The target is the anti-sigma factor antagonist from Actinokineospora spheciospongiae.

Target sequence: MHGNLIDVRVDKTTSHVVVHISGELDMVTAPVVNTALDTATATSGDRALVIDLTALSFMGSTGLAMLLETRQRCVDNGRGFAVVSPSGSPPRRALEVTGLFPVMCVEETVTAGVRRTGMGGYVNGRTKPRPGG

Starting minibinder sequence: MSEEEKFVKEKFEKLLKAMSEEDKRFLLAMFAAAYEELKGQPEYEKEREEYEEAIKIVAELLDD

Predicted complex (target, then binder):
């Protein structure tokens, strides 16, 4: 058990898998989350992936790298991808401060994230999403 | 560096090695910008420390 508690809950629907992450996502806890994400995608067929950060109280550099790597894998495999992080939340600020917000298909609610994945779930629908220039 | 820190660093390096050189350079630039933006904000000290450590690790991997 890590000193910082992390919890991962996976909900599957017909068209998507929603991974709810709560607690603090840092360098110590990220491997637990990454394993859960790998398992969720491996066991969910063609379902789009929605990563729900609503209940996350901390997200540092490791969480950001994990999200970018996961997104890249989804793009490479043609899997829909979206991130849920409400305005004003710590993970939302981290995505905005680092400039990753426009790169990650970020939505306010799980419902919006699910809708986003039904539309392809990534920027410009191609293989190498980059912030617009 | 403690045994726990070494273990955690190795896990993070594994994650980064799965990324392209372009993505690693992108992360390095973004972490550096965030590190500077959060300067002088005590409530974000933990985040700044993580950005600083991540910058070192990514830079080492790109230098190799």
């Amino acid at each position: 058990m890590h000193g910082n508690l992390i919890d991962v809950r996976v909900d599957k629907t017909t068209s998507h898998v929603v991974v709810h992450i709560s607690g603090e996502l840092d360098m110590v806890t990220a491997p637990v989350v990454n394993t859960a994400l790998d398992t969720a995608t491996a066991t969910s067929g063609d379902r789009a992936l929605v990563i729900d950060l609503t209940a996350l109280s901390f997200m540092g550099s490791t969480g950001l790298a994990m999200l970018l790597e996961t997104r890249q894998r989804c793009v490479d495999n043609g899997r829909g991808f979206a991130v849920v992080s409400p305005s004003g939340s710590p993970p939302r600020r981290a995505l905005e401060v680092t400039g990753l917000f426009p790169v990650m298909c970020v939505e306010e609610t799980v419902t919006a994230g699910v809708r986003r994945t039904g539309m392809g779930g990534y920027v410009n629908g191609r293989t190498k999403p980059r912030p617009g220039g | 560096m403690s045994e726990e820190e070494k273990f955690v660093k190795e896990k993070f390096e594994k994650l980064l090695k799965a990324m392209s050189e372009e993505d690693k350079r992108f992360l390095l630039a973004m972490f550096a910008a965030a590190y500077e933006e959060l300067k002088g904000q005590p409530e974000y000290e933990k985040e700044r420390e993580e950005y600083e450590e991540a910058i070192k690790i990514v830079a080492e991997l790109l230098d190799d």

Nobody has measured binding here; every structure and outcome comes from a predictive model.

## Design 1: positions 12, 16 and 23

Q: Can I mutate the binder's phenylalanine 12 to glutamine, leucine 16 to methionine and aspartate 23 to valine without worrying about losing binding?

A: No, binding is predicted to drop, and the model cannot place this variant reliably. Phe12, in the first helix, lies against the target's Met27, Thr62 and Ala65, whereas Leu16 and Asp23 make little contact. Losing the hydrophobic ring is a plausible cause, though the three mutations cannot be separated.

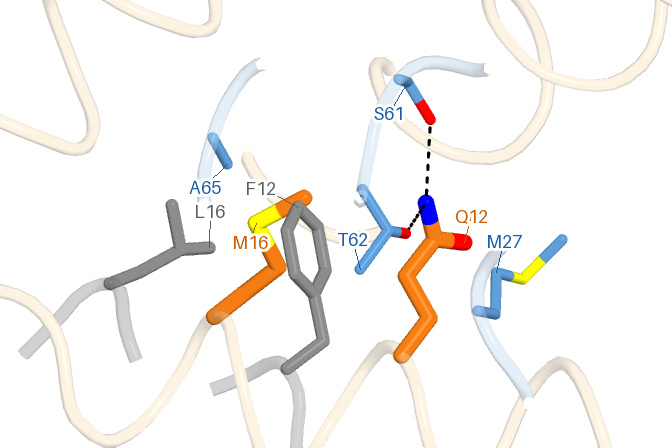
Phenylalanine 12 to glutamine and leucine 16 to methionine near the target's Met27, Thr62 and Ala65, with old side chains gray, new ones orange and target residues blue. The close-ups each come from a single predicted structure, whose polar contacts are dashed; only those that persist from model to model count as bonds in the text.

## Design 2: positions 4, 38 and 50

Q: How does a variant with glutamate 4 to glutamine, leucine 38 to phenylalanine and glutamate 50 to lysine fare against the best design so far?

A: It fares far worse in the prediction, with no dependable bound structure. Glu4 and Leu38 only graze the target, but Glu50, in the third helix, hydrogen-bonds to the backbone of the target's Met27, Ser61 and Thr62. Lysine may fit that tight site poorly, although it is not tested alone.

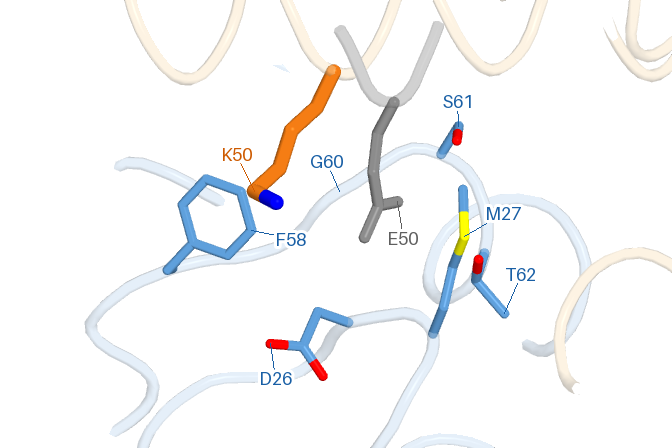
Glutamate 50 to lysine near the target's Asp26, Met27, Ser61 and Thr62.

## Design 3: position 34

Q: Where does alanine 34 to aspartate land relative to the best design so far?

A: Far below it in predicted binding, and its placement is uncertain. Ala34, in the second helix, just brushes the target's Val97 and Thr98. Aspartate probably forces extra bulk and a charge into a close, largely nonpolar space.

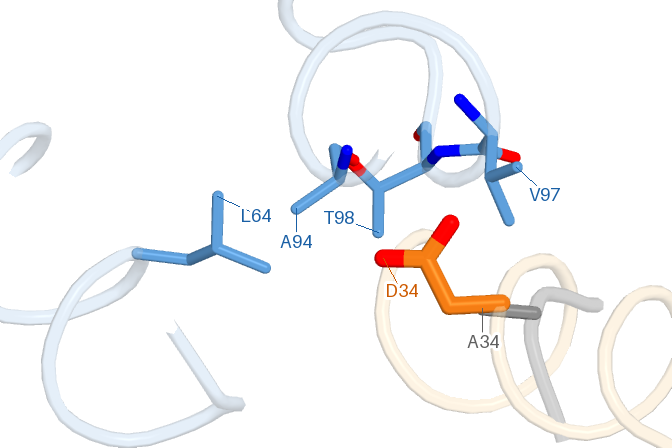
Alanine 34 to aspartate, overlaid on the earlier pose, near the target's Val97 and Thr98.

## Design 4: position 54

Q: In what direction, if any, would alanine 54 to glutamate move binding?

A: Steeply downward, the model predicts, and it finds no convincing complex. Ala54, in the third helix, makes only glancing contact with the target's Ser61. A residue that touches little may still need to be small, and glutamate may lack room here.

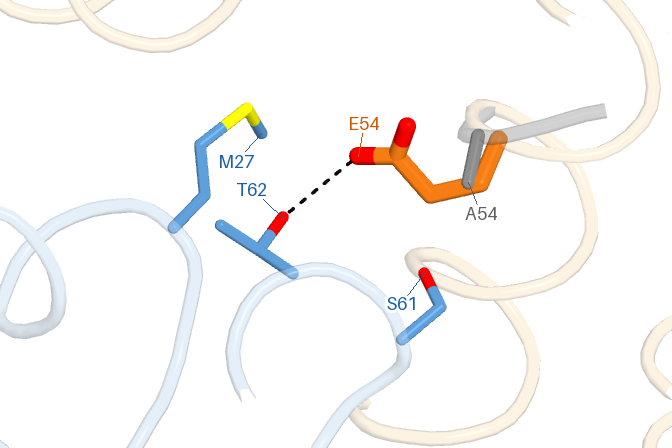
Alanine 54 to glutamate near the target's Met27, Ser61 and Thr62.

## Design 5: position 26

Q: Can I order phenylalanine 26 to tyrosine without risking binding?

A: Yes, predicted binding holds steady. Either ring, projecting from the second helix, rests on the target's Leu100, so the added hydroxyl seems to make little difference. With no gain, Phe26 stays.

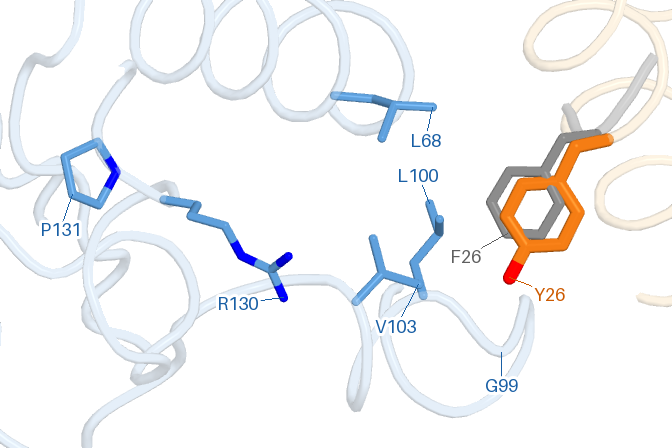
Phenylalanine 26 to tyrosine near the target's Leu68, Leu100 and Val103.

## Design 6: positions 16 and 51

Q: How does leucine 16 to alanine with tyrosine 51 to phenylalanine compare with the best design so far?

A: It fares about equally in the model and is not kept. Position 16 has no steady contact either way, and Phe51 retains tyrosine's contacts with the target's Ser61, Leu64 and Thr98, suggesting that the ring matters more than the hydroxyl. The binder shifts, gaining contacts through Glu4 and Phe7 while losing, among others, Tyr44's hydrogen bond to the target's Arg93.

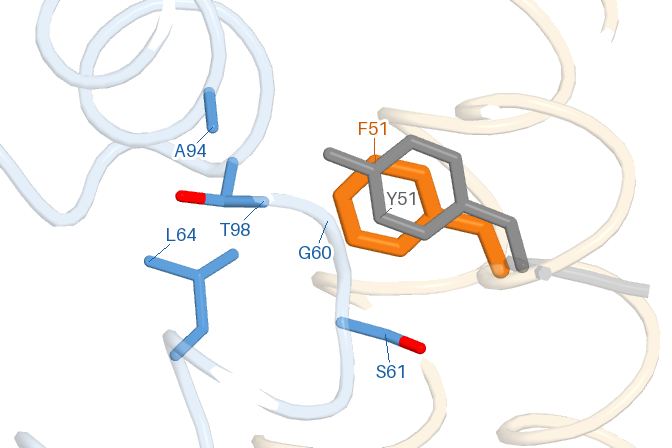
Tyrosine 51 to phenylalanine near the target's Ser61, Leu64 and Thr98.

## Design 7: position 50

Q: Where does glutamate 50 to isoleucine land against the best design so far?

A: Far below it, by prediction, with no trustworthy binding arrangement. Isoleucine removes a negative charge near the target's Asp26, but it is branched and its side chain cannot hydrogen-bond. That probably suits the polar backbone around the target's Ser61 and Thr62 badly.

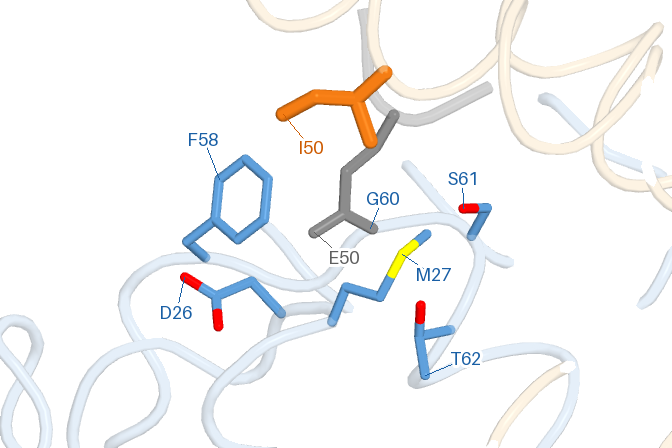
Glutamate 50 to isoleucine, overlaid on the earlier pose, near the target's Asp26, Ser61 and Thr62.

## Design 8: positions 27, 37 and 44

Q: Which way, if any, would leucine 27 to methionine, glutamate 37 to lysine and tyrosine 44 to glycine move binding?

A: Downward in the prediction, and the binder's position becomes uncertain. Originally, Leu27 meets the target's Ala65 and Leu68, Glu37 touches its Val97, and Tyr44 hydrogen-bonds to its Arg93. Glycine removes that last side chain and may loosen the binder's loop, but no single mutation can be blamed.

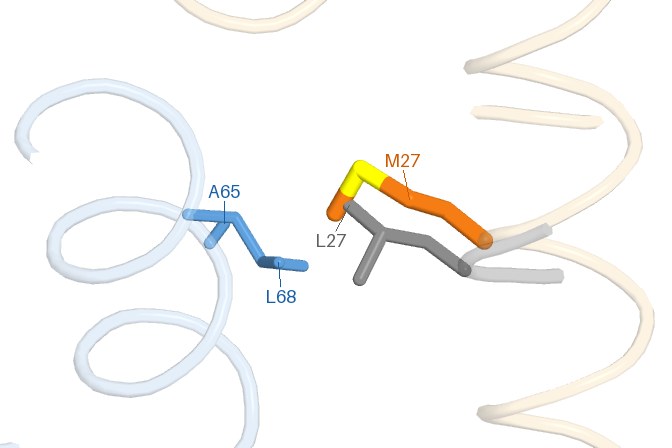
Leucine 27 to methionine beside the target's Ala65 and Leu68.

## Design 9: positions 19 and 46

Q: Can I order methionine 19 to leucine with lysine 46 to arginine without fear of losing binding?

A: Yes, binding is expected to improve, and both mutations carry forward. Leu19, in a loop, keeps methionine's contacts with the target's Leu68 and Glu69. Arg46, like lysine, forms salt bridges with the target's Glu24 and Asp26 and touches its Phe58. Elsewhere, Ala34 settles against the target's Thr98 and Glu50 against its Gly60. The fit may be snugger, but neither mutation can claim the credit alone.

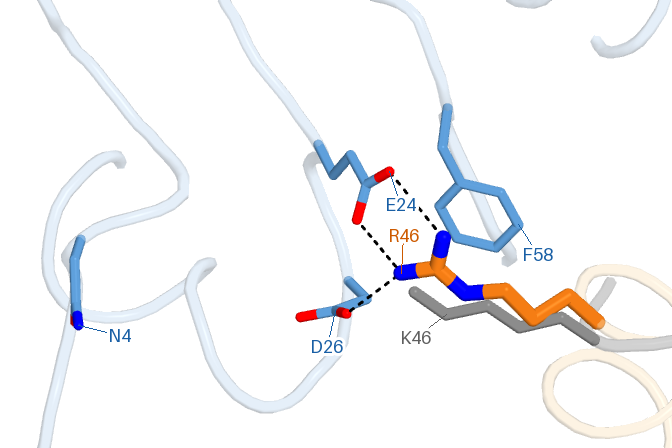
Lysine 46 to arginine near the target's Glu24, Asp26 and Phe58.

## Design 10: positions 31, 37 and 38

Q: How does the variant with phenylalanine 31 to leucine, glutamate 37 to methionine and leucine 38 to methionine fare?

A: Far worse than the best design so far, according to the model, which cannot settle on a complex. Phe31 covers the target's Ser61 and Leu64, while Glu37 and Leu38 touch its Val97. The smaller leucine could leave a gap, though either methionine may also contribute.

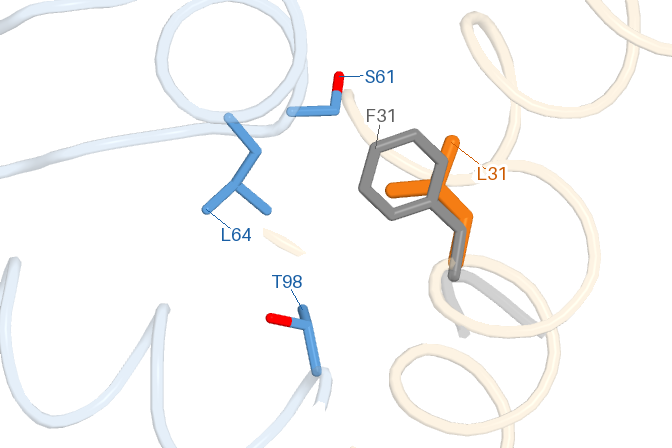
Phenylalanine 31 to leucine near the target's Ser61, Leu64 and Thr98.

## Design 11: positions 12 and 50

Q: Where does phenylalanine 12 to glutamate with glutamate 50 to glutamine land relative to the best design so far?

A: Below it in predicted binding. Glu12 still touches the target's Met27 and gains a hydrogen bond to its Thr62, but replaces a hydrophobic ring with a charge. Gln50 gives up glutamate's side-chain hydrogen bonds and lies against the target's Phe58. This pair alone cannot tell us which change is costly.

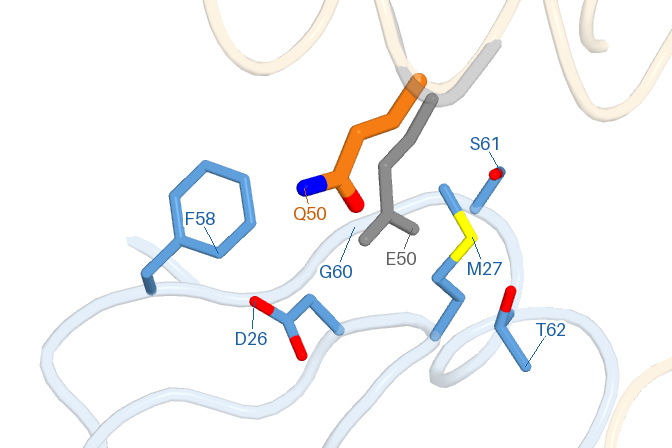
Glutamate 50 to glutamine near the target's Asp26, Phe58 and Ser61.

## Design 12: positions 8, 27 and 44

Q: In what direction, if any, would valine 8 to serine, leucine 27 to alanine and tyrosine 44 to methionine move binding?

A: Sharply downward in the model, leaving no reliable bound structure. Val8 touches the target's Met27 and Val28, Leu27 its Ala65 and Leu68, and Tyr44 its Arg93. Shrinking two hydrophobic side chains and removing a hydrogen-bonding ring probably strips away too much, though the individual shares are unknown.

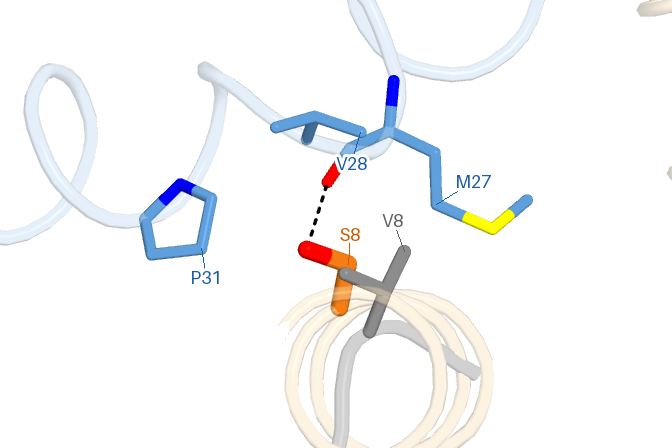
Valine 8 to serine near the target's Met27, Val28 and Pro31.

## Design 13: position 50

Q: Can I order glutamate 50 to glutamine alone without worrying about binding?

A: Yes, predicted binding improves, and Gln50 is kept. It loses the hydrogen bonds to the target's backbone at Met27, Ser61 and Thr62, retains one from its own backbone to Ser61, and touches the target's Phe58. Relief of repulsion from the target's Asp26 probably outweighs the loss, and unlike isoleucine or lysine, glutamine preserves glutamate's shape. This also points to Glu12 as the liability in design 11.

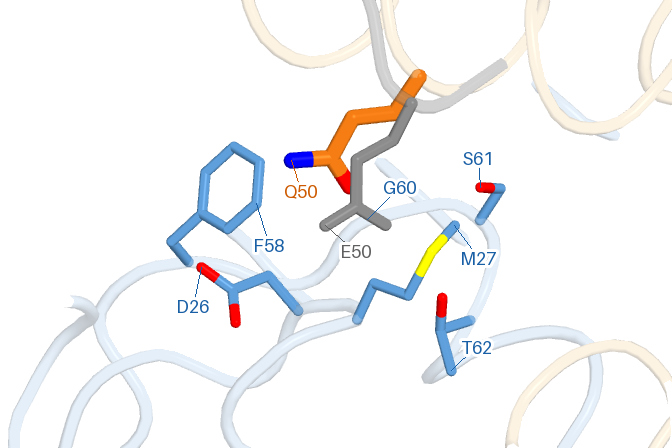
Glutamate 50 to glutamine among the target's Asp26, Phe58, Ser61 and Thr62.

## Design 14: position 30

Q: How does methionine 30 to arginine fare against the best design so far?

A: It fares far better in the prediction and carries forward. Met30, in the second helix, lies against the target's Thr98 and Gly99. Arginine still touches Thr98 and adds a hydrogen bond to its backbone. That residue ends a target helix, where free carbonyl groups welcome a positively charged donor, which may explain the gain.

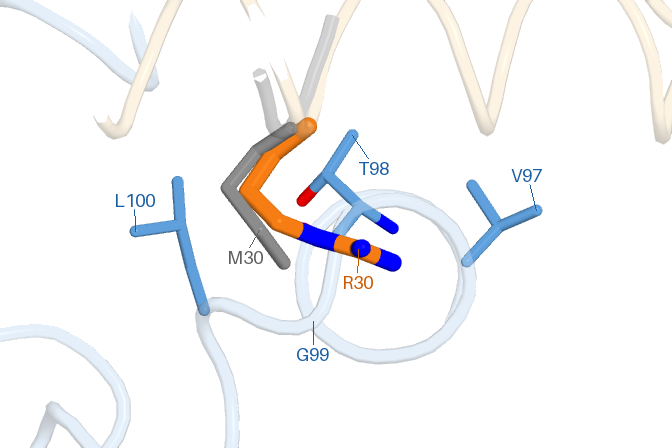
Methionine 30 to arginine near the target's Thr98, Gly99 and Leu100.

## Design 15: positions 7, 23 and 37

Q: Where do phenylalanine 7 to lysine, aspartate 23 to asparagine and glutamate 37 to lysine land together?

A: Above the best design so far in predicted binding, so all three stay. Asn23 keeps aspartate's contact with the target's Leu68 and adds a hydrogen bond to its Gln72, as does the backbone of the binder's Ser20. Position 7 has no steady contact, and position 37 still touches the target's Val97. The new bonds plausibly help, but no mutation is isolated.

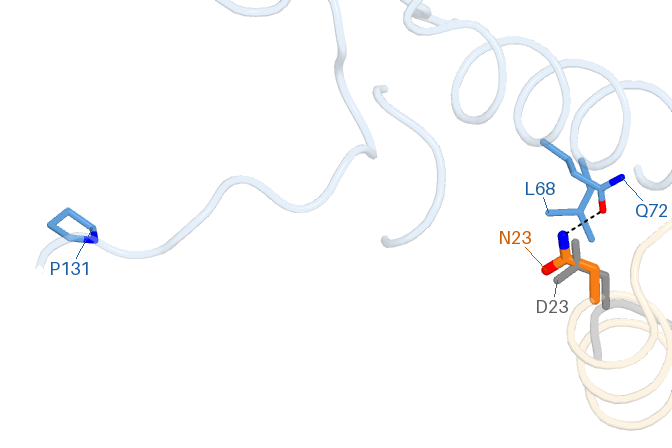
Aspartate 23 to asparagine near the target's Leu68 and Gln72.

## Design 16: positions 11 and 15

Q: Which way, if any, would lysine 11 to asparagine with leucine 15 to tyrosine move binding?

A: Far downward, the model predicts. The shorter Asn11 hardly reaches the target's Pro31, which lysine rests against. Leu15 nestles among the target's Ala65, Met66 and Glu69, whereas Tyr15 keeps only Met66 and hydrogen-bonds to the target's Asn34. That bond apparently cannot repay the lost packing.

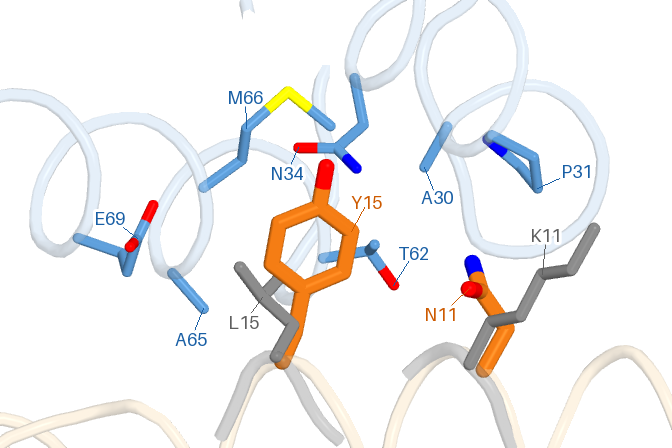
Leucine 15 to tyrosine and lysine 11 to asparagine near the target's Pro31, Asn34 and Met66.

## Design 17: positions 12 and 15

Q: Can I order phenylalanine 12 to alanine with leucine 15 to tyrosine without risking binding?

A: No, predicted binding drops steeply. Ala12 still touches the target's Met27 but loses its Thr62, and Tyr15 leaves leucine's site for the target's Ala30, Pro31 and Asn34. Hydrogen bonds from the binder's Ala18, Ser20 and Asn23 to the target's Gln72 also vanish. A smaller neighbour does not appear to rescue the tyrosine.

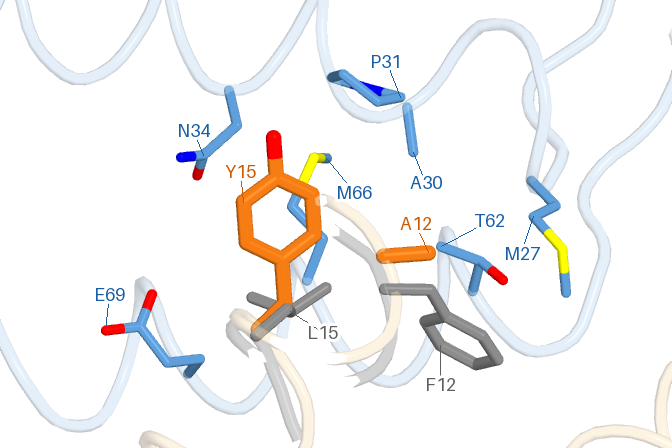
Leucine 15 to tyrosine and phenylalanine 12 to alanine near the target's Met27, Pro31 and Asn34.

## Design 18: position 15

Q: How does leucine 15 to tyrosine alone compare with the best design so far?

A: It fares far worse in the model. Tyr15 touches the target's Asn34 instead of its Ala65, Met66 and Glu69, suggesting that the ring is too large for leucine's site. This mutation could account for much of the loss in the previous two designs.

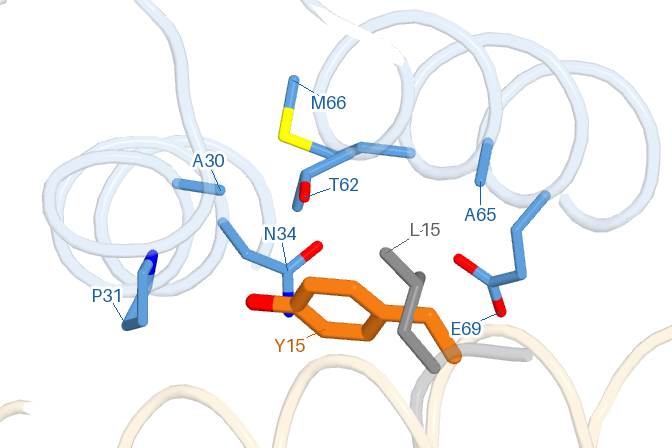
Leucine 15 to tyrosine near the target's Asn34, Ala65, Met66 and Glu69.

## What the predictions favor

Design 15 is the best overall, with a confidently modelled interface and far better predicted binding than the start. It carries Lys7, Leu19, Asn23, Arg30, Lys37, Arg46 and Gln50.

Final sequence: MSEEEKKVKEKFEKLLKALSEENKRFLLARFAAAYEKLKGQPEYEREREQYEEAIKIVAELLDD

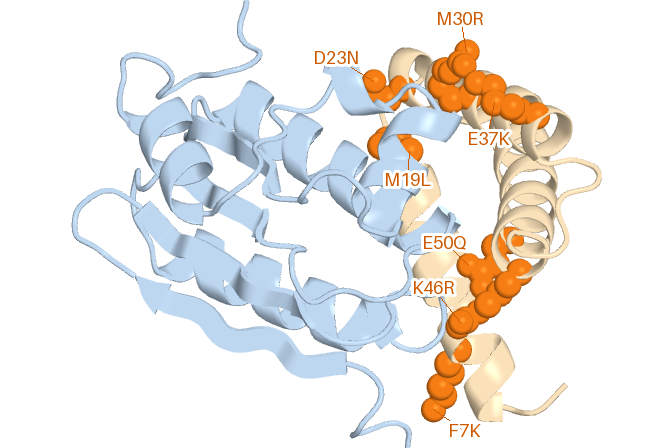
The final complex, with the target pale blue, the binder pale orange and side chains that differ from the start as orange spheres.

The predictions favor a fitted hydrophobic centre. The binder's Val8 and Phe12 cover the target's Met27, while Leu15, Leu19, Leu27, Phe31 and Tyr51 line the target helix from Ser61 to Glu69. Either phenylalanine or tyrosine appears acceptable at binder positions 26 and 51. Support for Val8, Leu27 and Phe31 comes only from combined mutations.

Around that centre, the predictions favor matched polar side chains. The clearest gains are Arg30, reaching the backbone of the target's Thr98, and neutral Gln50 near its Asp26. Also present, but never tested singly, are Arg46 at the target's Glu24 and Asp26, Asn23 at its Gln72 and Tyr44 at its Arg93.

The model argues against acidic replacements for the binder's Phe12, Ala34 and Ala54, tyrosine at position 15, and isoleucine or probably lysine at position 50. An added hydrogen bond looks worthwhile when the packing around it survives.